The target is an N-acetyltransferase from Gordonia, of which the sequence shown may be a single domain. The binder is a nanobody, and both chains are numbered sequentially as shown.

Target sequence: MQRKTQSVRPTQSAQAILHQISQVVHNPERDRFELWVAGDLVGVLGYSSEVVDGKPTISVMHTVIYDEYTGHGLGARLVRGLLAYVKHCGAQLRPVCSFTKRYVDAHPGIVELAPA
Starting nanobody: QVQLQESGGGLVQAGGSLRLSCATSTHILSLIAVAWFRQAPGKEREFVAVLAIKTGSTDYANSVKNRFTISRDNAKNTVYLQMNSLKPEDTAVYYCAALVRGSYGGRRGLEANWGQGTQVTVSS

Folding the sequences together gives this model.
Amino acid sequence: MQRKTQSVRPTQSAQAILHQISQVVHNPERDRFELWVAGDLVGVLGYSSEVVDGKPTISVMHTVIYDEYTGHGLGARLVRGLLAYVKHCGAQLRPVCSFTKRYVDAHPGIVELAPA
Amino acid sequence: QVQLQESGGGLVQAGGSLRLSCATSTHILSLIAVAWFRQAPGKEREFVAVLAIKTGSTDYANSVKNRFTISRDNAKNTVYLQMNSLKPEDTAVYYCAALVRGSYGGRRGLEANWGQGTQVTVSS
């Protein structure tokens, strides 16, 4: 049922189901993290790896979520999966992707950033 | 707007079985997922089981794994929760919910449509 007033939909209900049926999967052969919801691939975060001045460096190139799945915190789940990998590798992050850059800017110190 | 109606709840002794039904007002194949949640008095609503419609894949809360089974009958537009080896701790109101595509504030999006719930009471 859709209401035409100023009321806000209870997005917590849909987000609760989504979080229970979503999974972030690392696909190292394709250099990406994958967001799966109820068996469907609905988003990807692509990265590249290099060594810069002896320091492992991971650059996040793209974050793509299917339109109907946006607005439920799922992109942040992809970024968190990548950040755990960056920390595991002892790497620094280059957030080329604007979504990832906004995320890390909003969470100062969450990961070591590559020099500009 | 998808309407959901739960049925099949009741009073059952510990160790017993019940099957809950969740009838949907639309064809099941138009849904993304159907999930069961439960809420005991004074507790937060908790996840029980989910069925992804397109793939048929399922998942369960650890507390009900191997005792509960989610399934469906597409011809009847109904999702089931078979509950075996019931424990007093399973006492709760059980809700089904469907994850559907819809408009939210005029934008494309996902939303959940919930049933009104069915009481399950497990006595020792």
């Amino acid at each position: 049922m859709q209401r035409k007033t100023q009321s806000v939909r209870p997005t917590q209900s849909a987000q609760a189901i989504l979080h229970q049926i979503s999974q972030v999967v690392h696909n190292p052969e394709r250099d990406r993290f994958e967001l799966w919801v109820a068996g469907d691939l609905v988003g990807v975060l692509g990265y590249s790896s290099e060594v810069v001045d002896g320091k492992p460096t991971i650059s996040v190139m793209h974050t793509v979520i299917y339109d109907e799945y946006t607005g439920h915190g799922l992109g942040a789940r992809l970024v968190r999966g990548l950040l755990a990998y960056v920390k595991h590798c002892g790497a620094q992050l280059r957030p080329v992707c604007s979504f990832t850059k906004r995320y890390v800017d909003a969470h100062p110190g969450i990961v070591e950033l590559a020099p500009a | 707007q998808v309407q959901l109606q739960e049925s099949g709840g009741g009073l059952v002794q510990a160790g017993g079985s019940l099957r809950l039904s969740c009838a949907t007002s639309t064809h099941i194949l138009s849904l993304i997922a159907v999930a069961w949640f439960r809420q005991a008095p004074g507790k937060e609503r908790e996840f029980v089981a989910v069925l992804a419609i397109k793939t048929g894949s399922t998942d369960y809360a650890n507390s009900v794994k191997n005792r509960f089974t989610i399934s469906r009958d597409n011809a009847k537009n109904t999702v089931y929760l078979q509950m075996n080896s019931l424990k007093p701790e399973d006492t709760a109101v059980y809700y089904c919910a469907a994850l559907v595509r819809g408009s939210y504030g005029g934008r494309r999006g996902l939303e959940a449509n919930w049933g009104q719930g069915t009481q399950v009471t497990v006595s020792s």

Nothing here was measured: the structures, and the gains and losses assigned to each substitution, are all computed predictions.

Trial 1 tested D59Y + Y104G + L110M on the starting design, the first reference. Summed up in a word, the predicted effect was neutral, and the reference stayed as it was. In CDR2, D59 had only grazed the target's Q20, whereas Y59 formed a hydrogen bond to Q23 and packed on Q23 and A38. In CDR3, residue 104 touched nothing before or after, while M110 kept L18 and Y69, gave up E68 and gained A14. The modelled pose shifted, and the binder's K54 lost its salt bridge with the target's D40. That loss may have offset what the tyrosine gained.

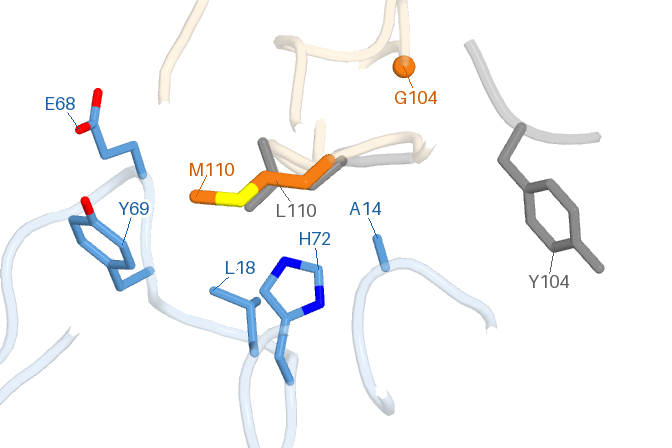
L110M and Y104G near the target's A14, L18, E68, Y69 and H72, with the old binder laid onto the new pose; the old side chains are gray, the new ones orange and the target's residues blue. Only one of the repeated predictions is pictured each time, with dashes for its possible hydrogen bonds; some don't hold up in repeat predictions, and the text doesn't count them.

Trial 2 tested A52P + A112L. In this variant the bond with the target was predicted to be about as strong as in the reference, which was kept. P52, in CDR2, held the alanine's contact with the target's A38 and added I21. L112, late in CDR3, still packed on S13 and A14 and now reached I17. Against this, the binder's L99 lost A14 as the pose moved. The larger nonpolar side chains probably traded one greasy contact for another.

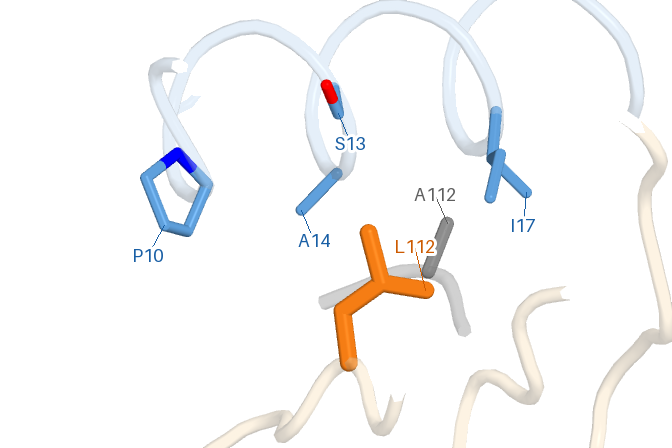
A112L beside the target's P10, S13, A14 and I17.

Trial 3 tested V50I + K54Y + L110H. With these substitutions the overall complex was predicted to be far more loosely bound, and the reference was retained. Before the change, V50 packed on the target's I21, K54 paired with D40, and L110 lay against L18, E68 and Y69. Afterwards the model could not place the binder dependably, so no new contacts can be read. Tyrosine lacks lysine's positive charge, which may have contributed, but the three changes cannot be separated.

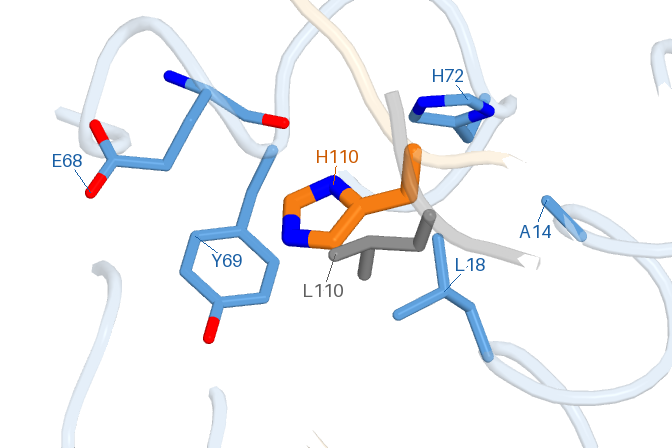
L110H beside the target's A14, L18, E68, Y69 and H72.

Trial 4 tested A35Q + L110V. In a word, the predicted result was better, and both substitutions were carried into a new reference. A35, in CDR1, had made no lasting contact; Q35 formed a hydrogen bond to the target's Q12. In CDR3, V110 gave up L18 but packed on Y69 and H72, and its backbone hydrogen-bonded with that of E68. The pose shifted, and the binder's F37 moved from I17 to P10 and Q12. A polar glutamine plausibly suits the polar Q12, though the gain cannot be divided between the two substitutions.

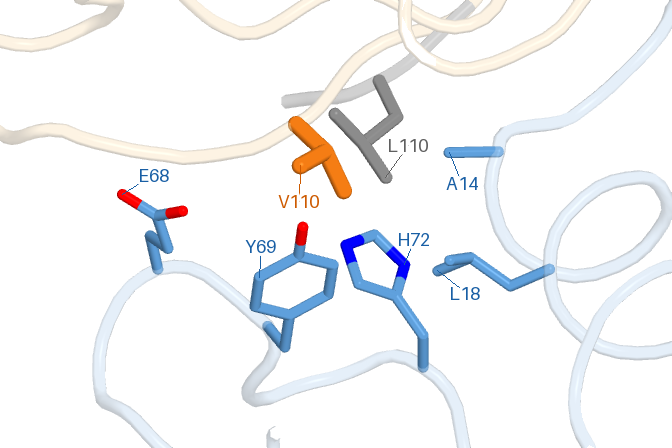
L110V beside the target's A14, L18, E68, Y69 and H72.

Trial 5 tested K54R + L99M + V110M. The variant's bond with the target was predicted to be far weaker than the reference's, so nothing was carried forward. K54 had been paired with D40, L99 had packed on A14, I17 and L18, and V110 had held E68, Y69 and H72. The new model offered no reliable view of their replacements. Each substitution was conservative, arginine even keeping the positive charge, and the contacts do not explain so large a loss.

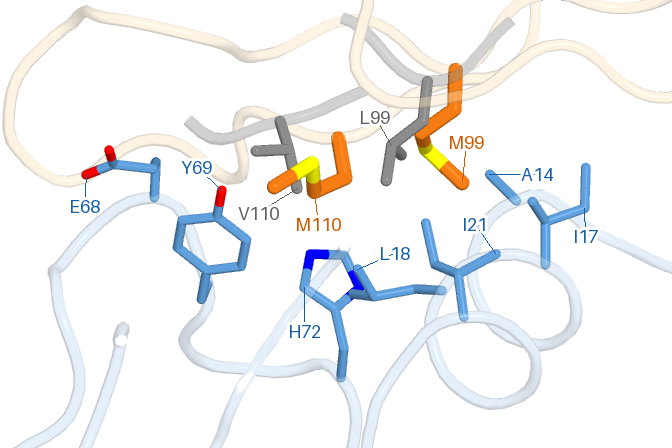
V110M and L99M beside the target's A14, I17, L18, I21, E68, Y69 and H72.

Trial 6 tested R101K + R108N + A112M, all in CDR3. The overall complex was predicted to be far more loosely bound, and the reference stood. In it, R101 formed salt bridges with the target's D40 and E68 and a hydrogen bond to Y69, R108 formed another salt bridge with E68, and A112 packed on S13 and A14. The variant's binding pose was too uncertain to show what replaced them. Asparagine carries no charge, so losing R108's pairing with E68 may have played a part, alongside the other two changes.

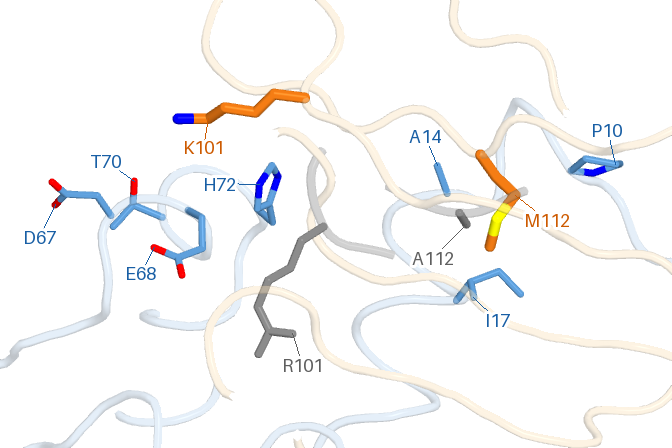
A112M and R101K beside the target's P10, A14, I17, D67, E68, T70 and H72.

Trial 7 tested V50R + L99S + G109Y. The predicted effect, in a word, was worse, and by a wide margin; the reference did not change. V50 had packed on the target's I21 and L99 on A14, I17 and L18, while G109 had only brushed E68. No trustworthy arrangement emerged for the new side chains. A charged arginine and a small polar serine are likely poor matches for these mostly nonpolar surroundings, though tyrosine's bulk at 109 may also have mattered.

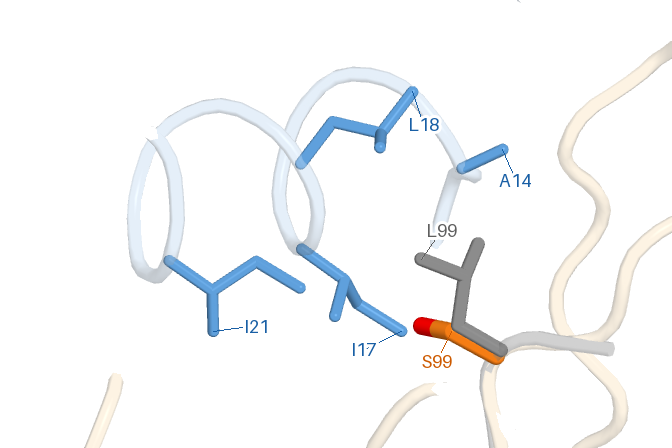
L99S beside the target's A14, I17, L18 and I21, with the variant laid onto the earlier design's pose.

Trial 8 tested A98T + R101N, again in CDR3. The bond with the target was predicted to be far weaker than in the reference, which remained in place. A98 had made only slight contact with the target's I17, whereas R101 had bridged D40 and E68 and hydrogen-bonded to Y69. The variant could not be docked with any assurance. Asparagine cannot form a salt bridge, so the lost charge is a likely contributor, but A98T was not tested apart from it.

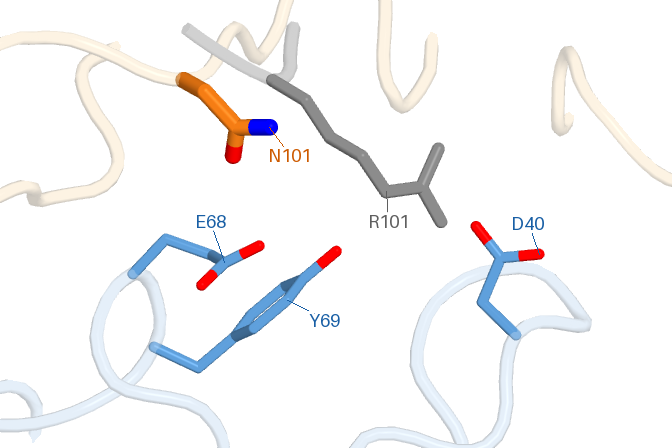
R101N beside the target's D40, E68 and Y69.

Trial 9 tested A33G + G109T + A112F. The overall complex was predicted to be far more loosely bound, and the reference was kept. A33, in CDR1, had packed on the target's I21; in CDR3, G109 had lightly met E68, and A112 had packed on S13 and A14. The contacts of the replacements could not be resolved. Phenylalanine is much larger than alanine and may have crowded the site at 112, but the other two changes could equally have contributed.

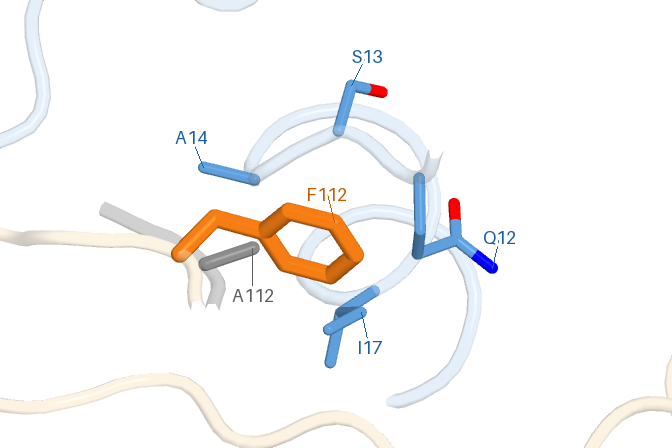
A112F beside the target's Q12, S13, A14 and I17, with the variant laid onto the earlier design's pose.

Trial 10 tested I32R + K54H. Summed up in a word, the prediction was worse, and the reference held. In CDR1, I32 had lightly touched I21, V37, A38 and Y69; R32 instead formed a salt bridge with the target's E68. In CDR2, H54 kept only faint contact with A38 and D40, where K54 had formed a salt bridge with D40. The binder's R101 also lost D40, and A33 lost I21. Histidine is usually a weaker positive partner than lysine, so the new bridge to E68 may not have repaid the losses at D40.

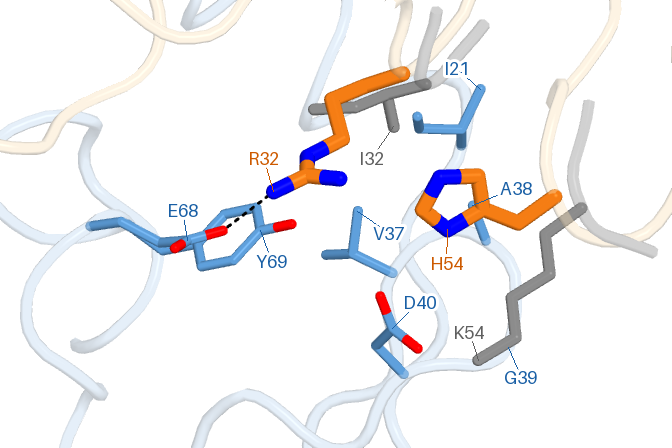
I32R and K54H beside the target's I21, V37, A38, G39, D40, E68 and Y69.

Trial 11 tested V100A + G109N, both in CDR3. The variant's bond with the target was predicted to be about as strong as the reference's, and the reference was unchanged. Residue 100 had no lasting contact in either form. N109 formed a hydrogen bond to the target's H72, where G109 had only skimmed E68, and the binder's R107 gained a salt bridge with D67. Why these additions brought no clear gain is not evident from the contacts.

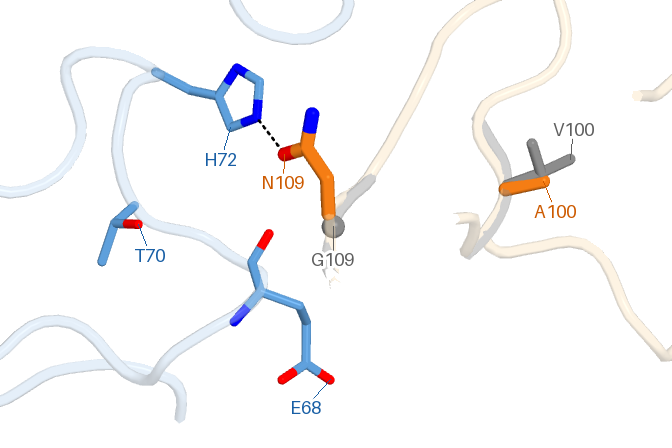
G109N and V100A beside the target's E68, T70 and H72.

Trial 12 tested S103L + G109N. The overall complex was predicted to be about as tightly bound as before, so the reference carried on. Residue 103, in CDR3, stayed clear of the target as serine and as leucine. N109 made the same slight contact with E68 as glycine had, without the bond to H72 seen in the previous trial. V110 additionally packed on E68. With so little altered at the interface, a neutral result is unsurprising.

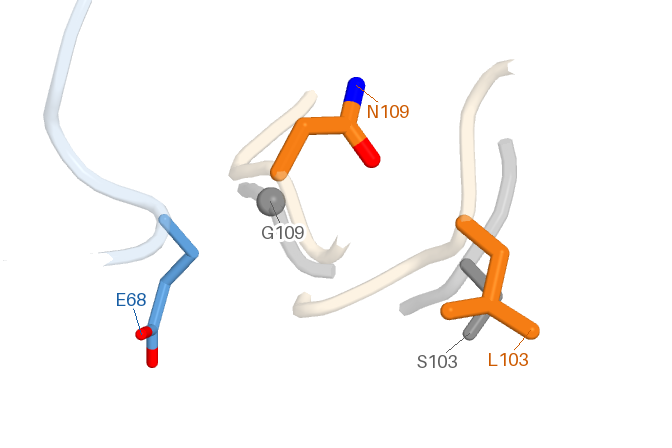
G109N and S103L near the target's E68.

Trial 13 tested I32P + T55D + A112G. In a word, the predicted outcome was worse, and far so; the reference survived. P32 retained only a light touch on A38, and D55, in CDR2, lost the threonine's slight contacts with A38 and G39. G112 merely grazed S13, A14 and I17, where alanine had packed on the first two. The pose shifted, costing Q35 its hydrogen bond to the target's Q12 and F37 its packing on P10 and Q12. Glycine has no side chain to fill the space at 112, one possible factor among three changes.

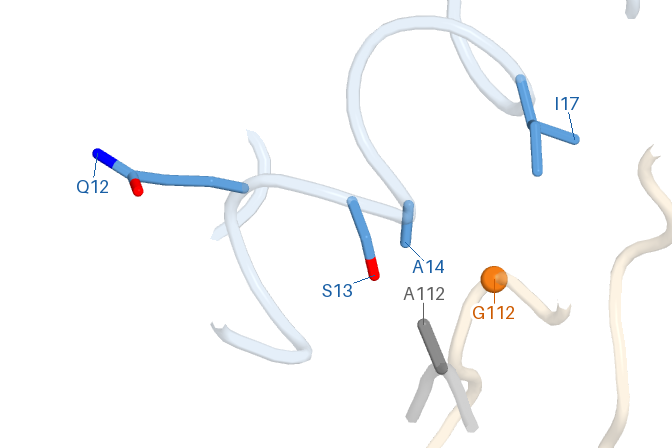
A112G beside the target's Q12, S13, A14 and I17.

Trial 14 tested D59Q + Y104R + G109N. The bond with the target was predicted to be stronger than in the reference, and all three substitutions were carried into a new one. D59 had made no steady contact; Q59 hydrogen-bonded to both the side chain and the backbone of the target's Q20. Residue 104 remained without lasting contact as arginine, and N109 still only met E68 lightly. V110 gained packing on E68, while A33 lost I21. The new polar match at Q20 is the most visible candidate for the gain, but Y104R was never tested separately.

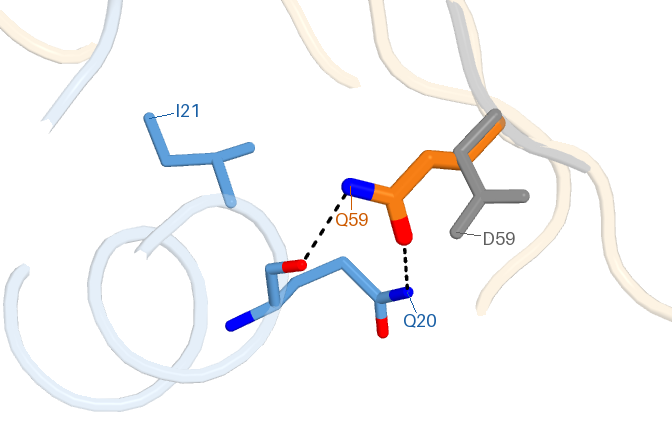
D59Q beside the target's Q20 and I21.

Trial 15 tested R107F + V110T + A112S, all in CDR3. The overall complex was predicted to be far more loosely bound, and the reference was not replaced. R107 had hydrogen-bonded to the target's T70; V110 had packed on E68 and Y69 and made backbone hydrogen bonds to E68 and H72; A112 had packed on S13 and A14. The variant gave no firm picture of the new contacts. Phenylalanine's side chain cannot hydrogen-bond to T70 as arginine's did, which may account for part of the loss.

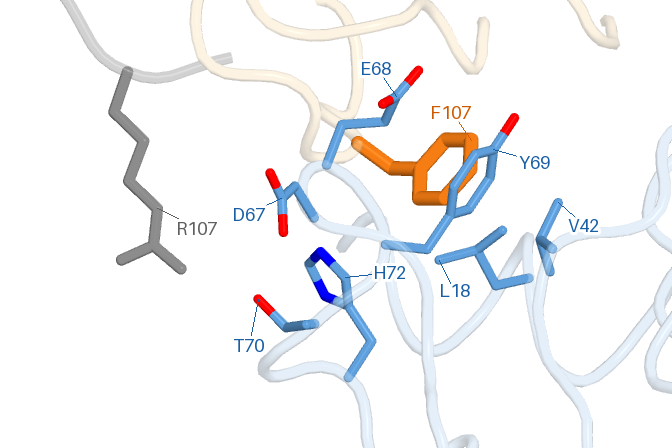
R107F near the target's L18, V42, D67, E68, Y69, T70 and H72, with the variant laid onto the earlier design's pose.

Trial 16 tested T55W + A97V + E111I. In a word, the prediction was worse, and the reference remained. W55 packed on the target's G39 and hydrogen-bonded to its backbone and to D40, where T55 had only grazed A38 and G39. In CDR3, V97 packed on I17, more firmly than alanine had, and residue 111 still just met A14. Elsewhere, Q35 lost its hydrogen bond to Q12, F37 lost P10, and W114 lost its bond to the backbone of P10. The bulkier side chains may have gained local contacts at the expense of the P10–Q12 edge.

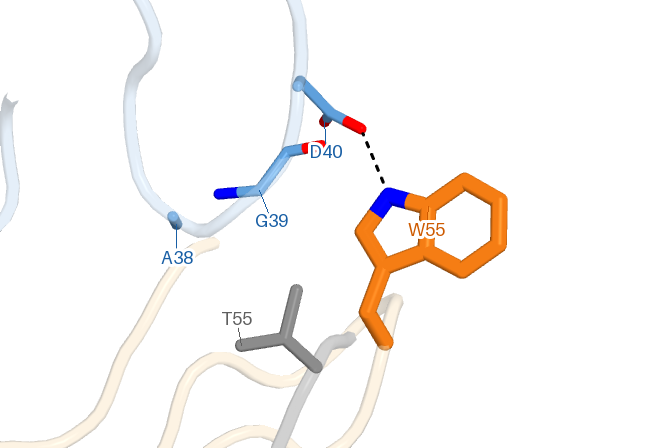
T55W beside the target's A38, G39 and D40.

The best design overall was the one from trial 14, carrying A35Q, D59Q, Y104R, G109N and L110V. It was predicted to be far better than the starting nanobody, with moderate confidence in its interface.

Final nanobody: QVQLQESGGGLVQAGGSLRLSCATSTHILSLIAVQWFRQAPGKEREFVAVLAIKTGSTQYANSVKNRFTISRDNAKNTVYLQMNSLKPEDTAVYYCAALVRGSRGGRRNVEANWGQGTQVTVSS

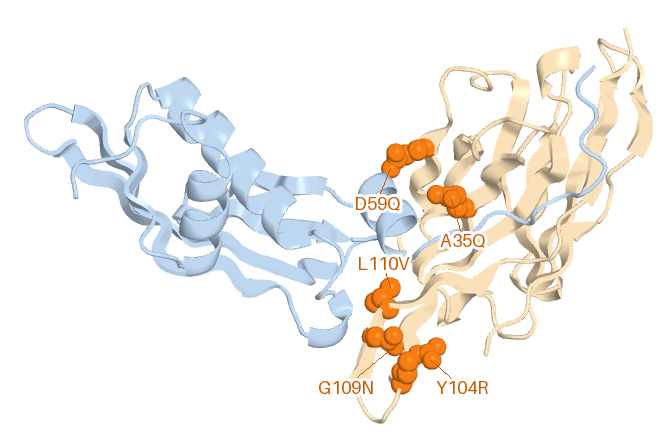
The whole final complex, with the target in pale blue, the binder in pale orange and the side chains that differ from the start as orange spheres.

For this target, the predictions favor a nonpolar core ringed by well-placed polar and positive groups. L99 meets A14, I17 and L18, and V50 meets I21; aliphatic side chains suit both, and every set that altered L99 fell far behind. At 110, valine sat in both improved designs, with methionine neutral at first but part of a failed set later. At 112, alanine remains the safest choice: leucine was neutral, while glycine, serine, methionine and phenylalanine all appeared in failed sets.

Positive charge is favored opposite D40 and E68. R101 and R108 are best left as arginine, and K54 as lysine, although losing its salt bridge was tolerated in trial 1 and even arginine there belonged to a failed set. Glutamine is favored at 35, facing Q12, and at 59, facing Q20. Asparagine is acceptable at 109, whereas tyrosine and threonine came with large losses. What arginine contributes at 104 is unresolved.

The framework residues F37, Y95 and W114 hold the P10–Q12 edge and were never altered themselves. The predictions advise against trading that edge, or the pairing with D40, for new contacts elsewhere, as happened with the sets containing T55W and I32R. They also favor changing few core positions at once, since most of the large losses came from sets that altered several.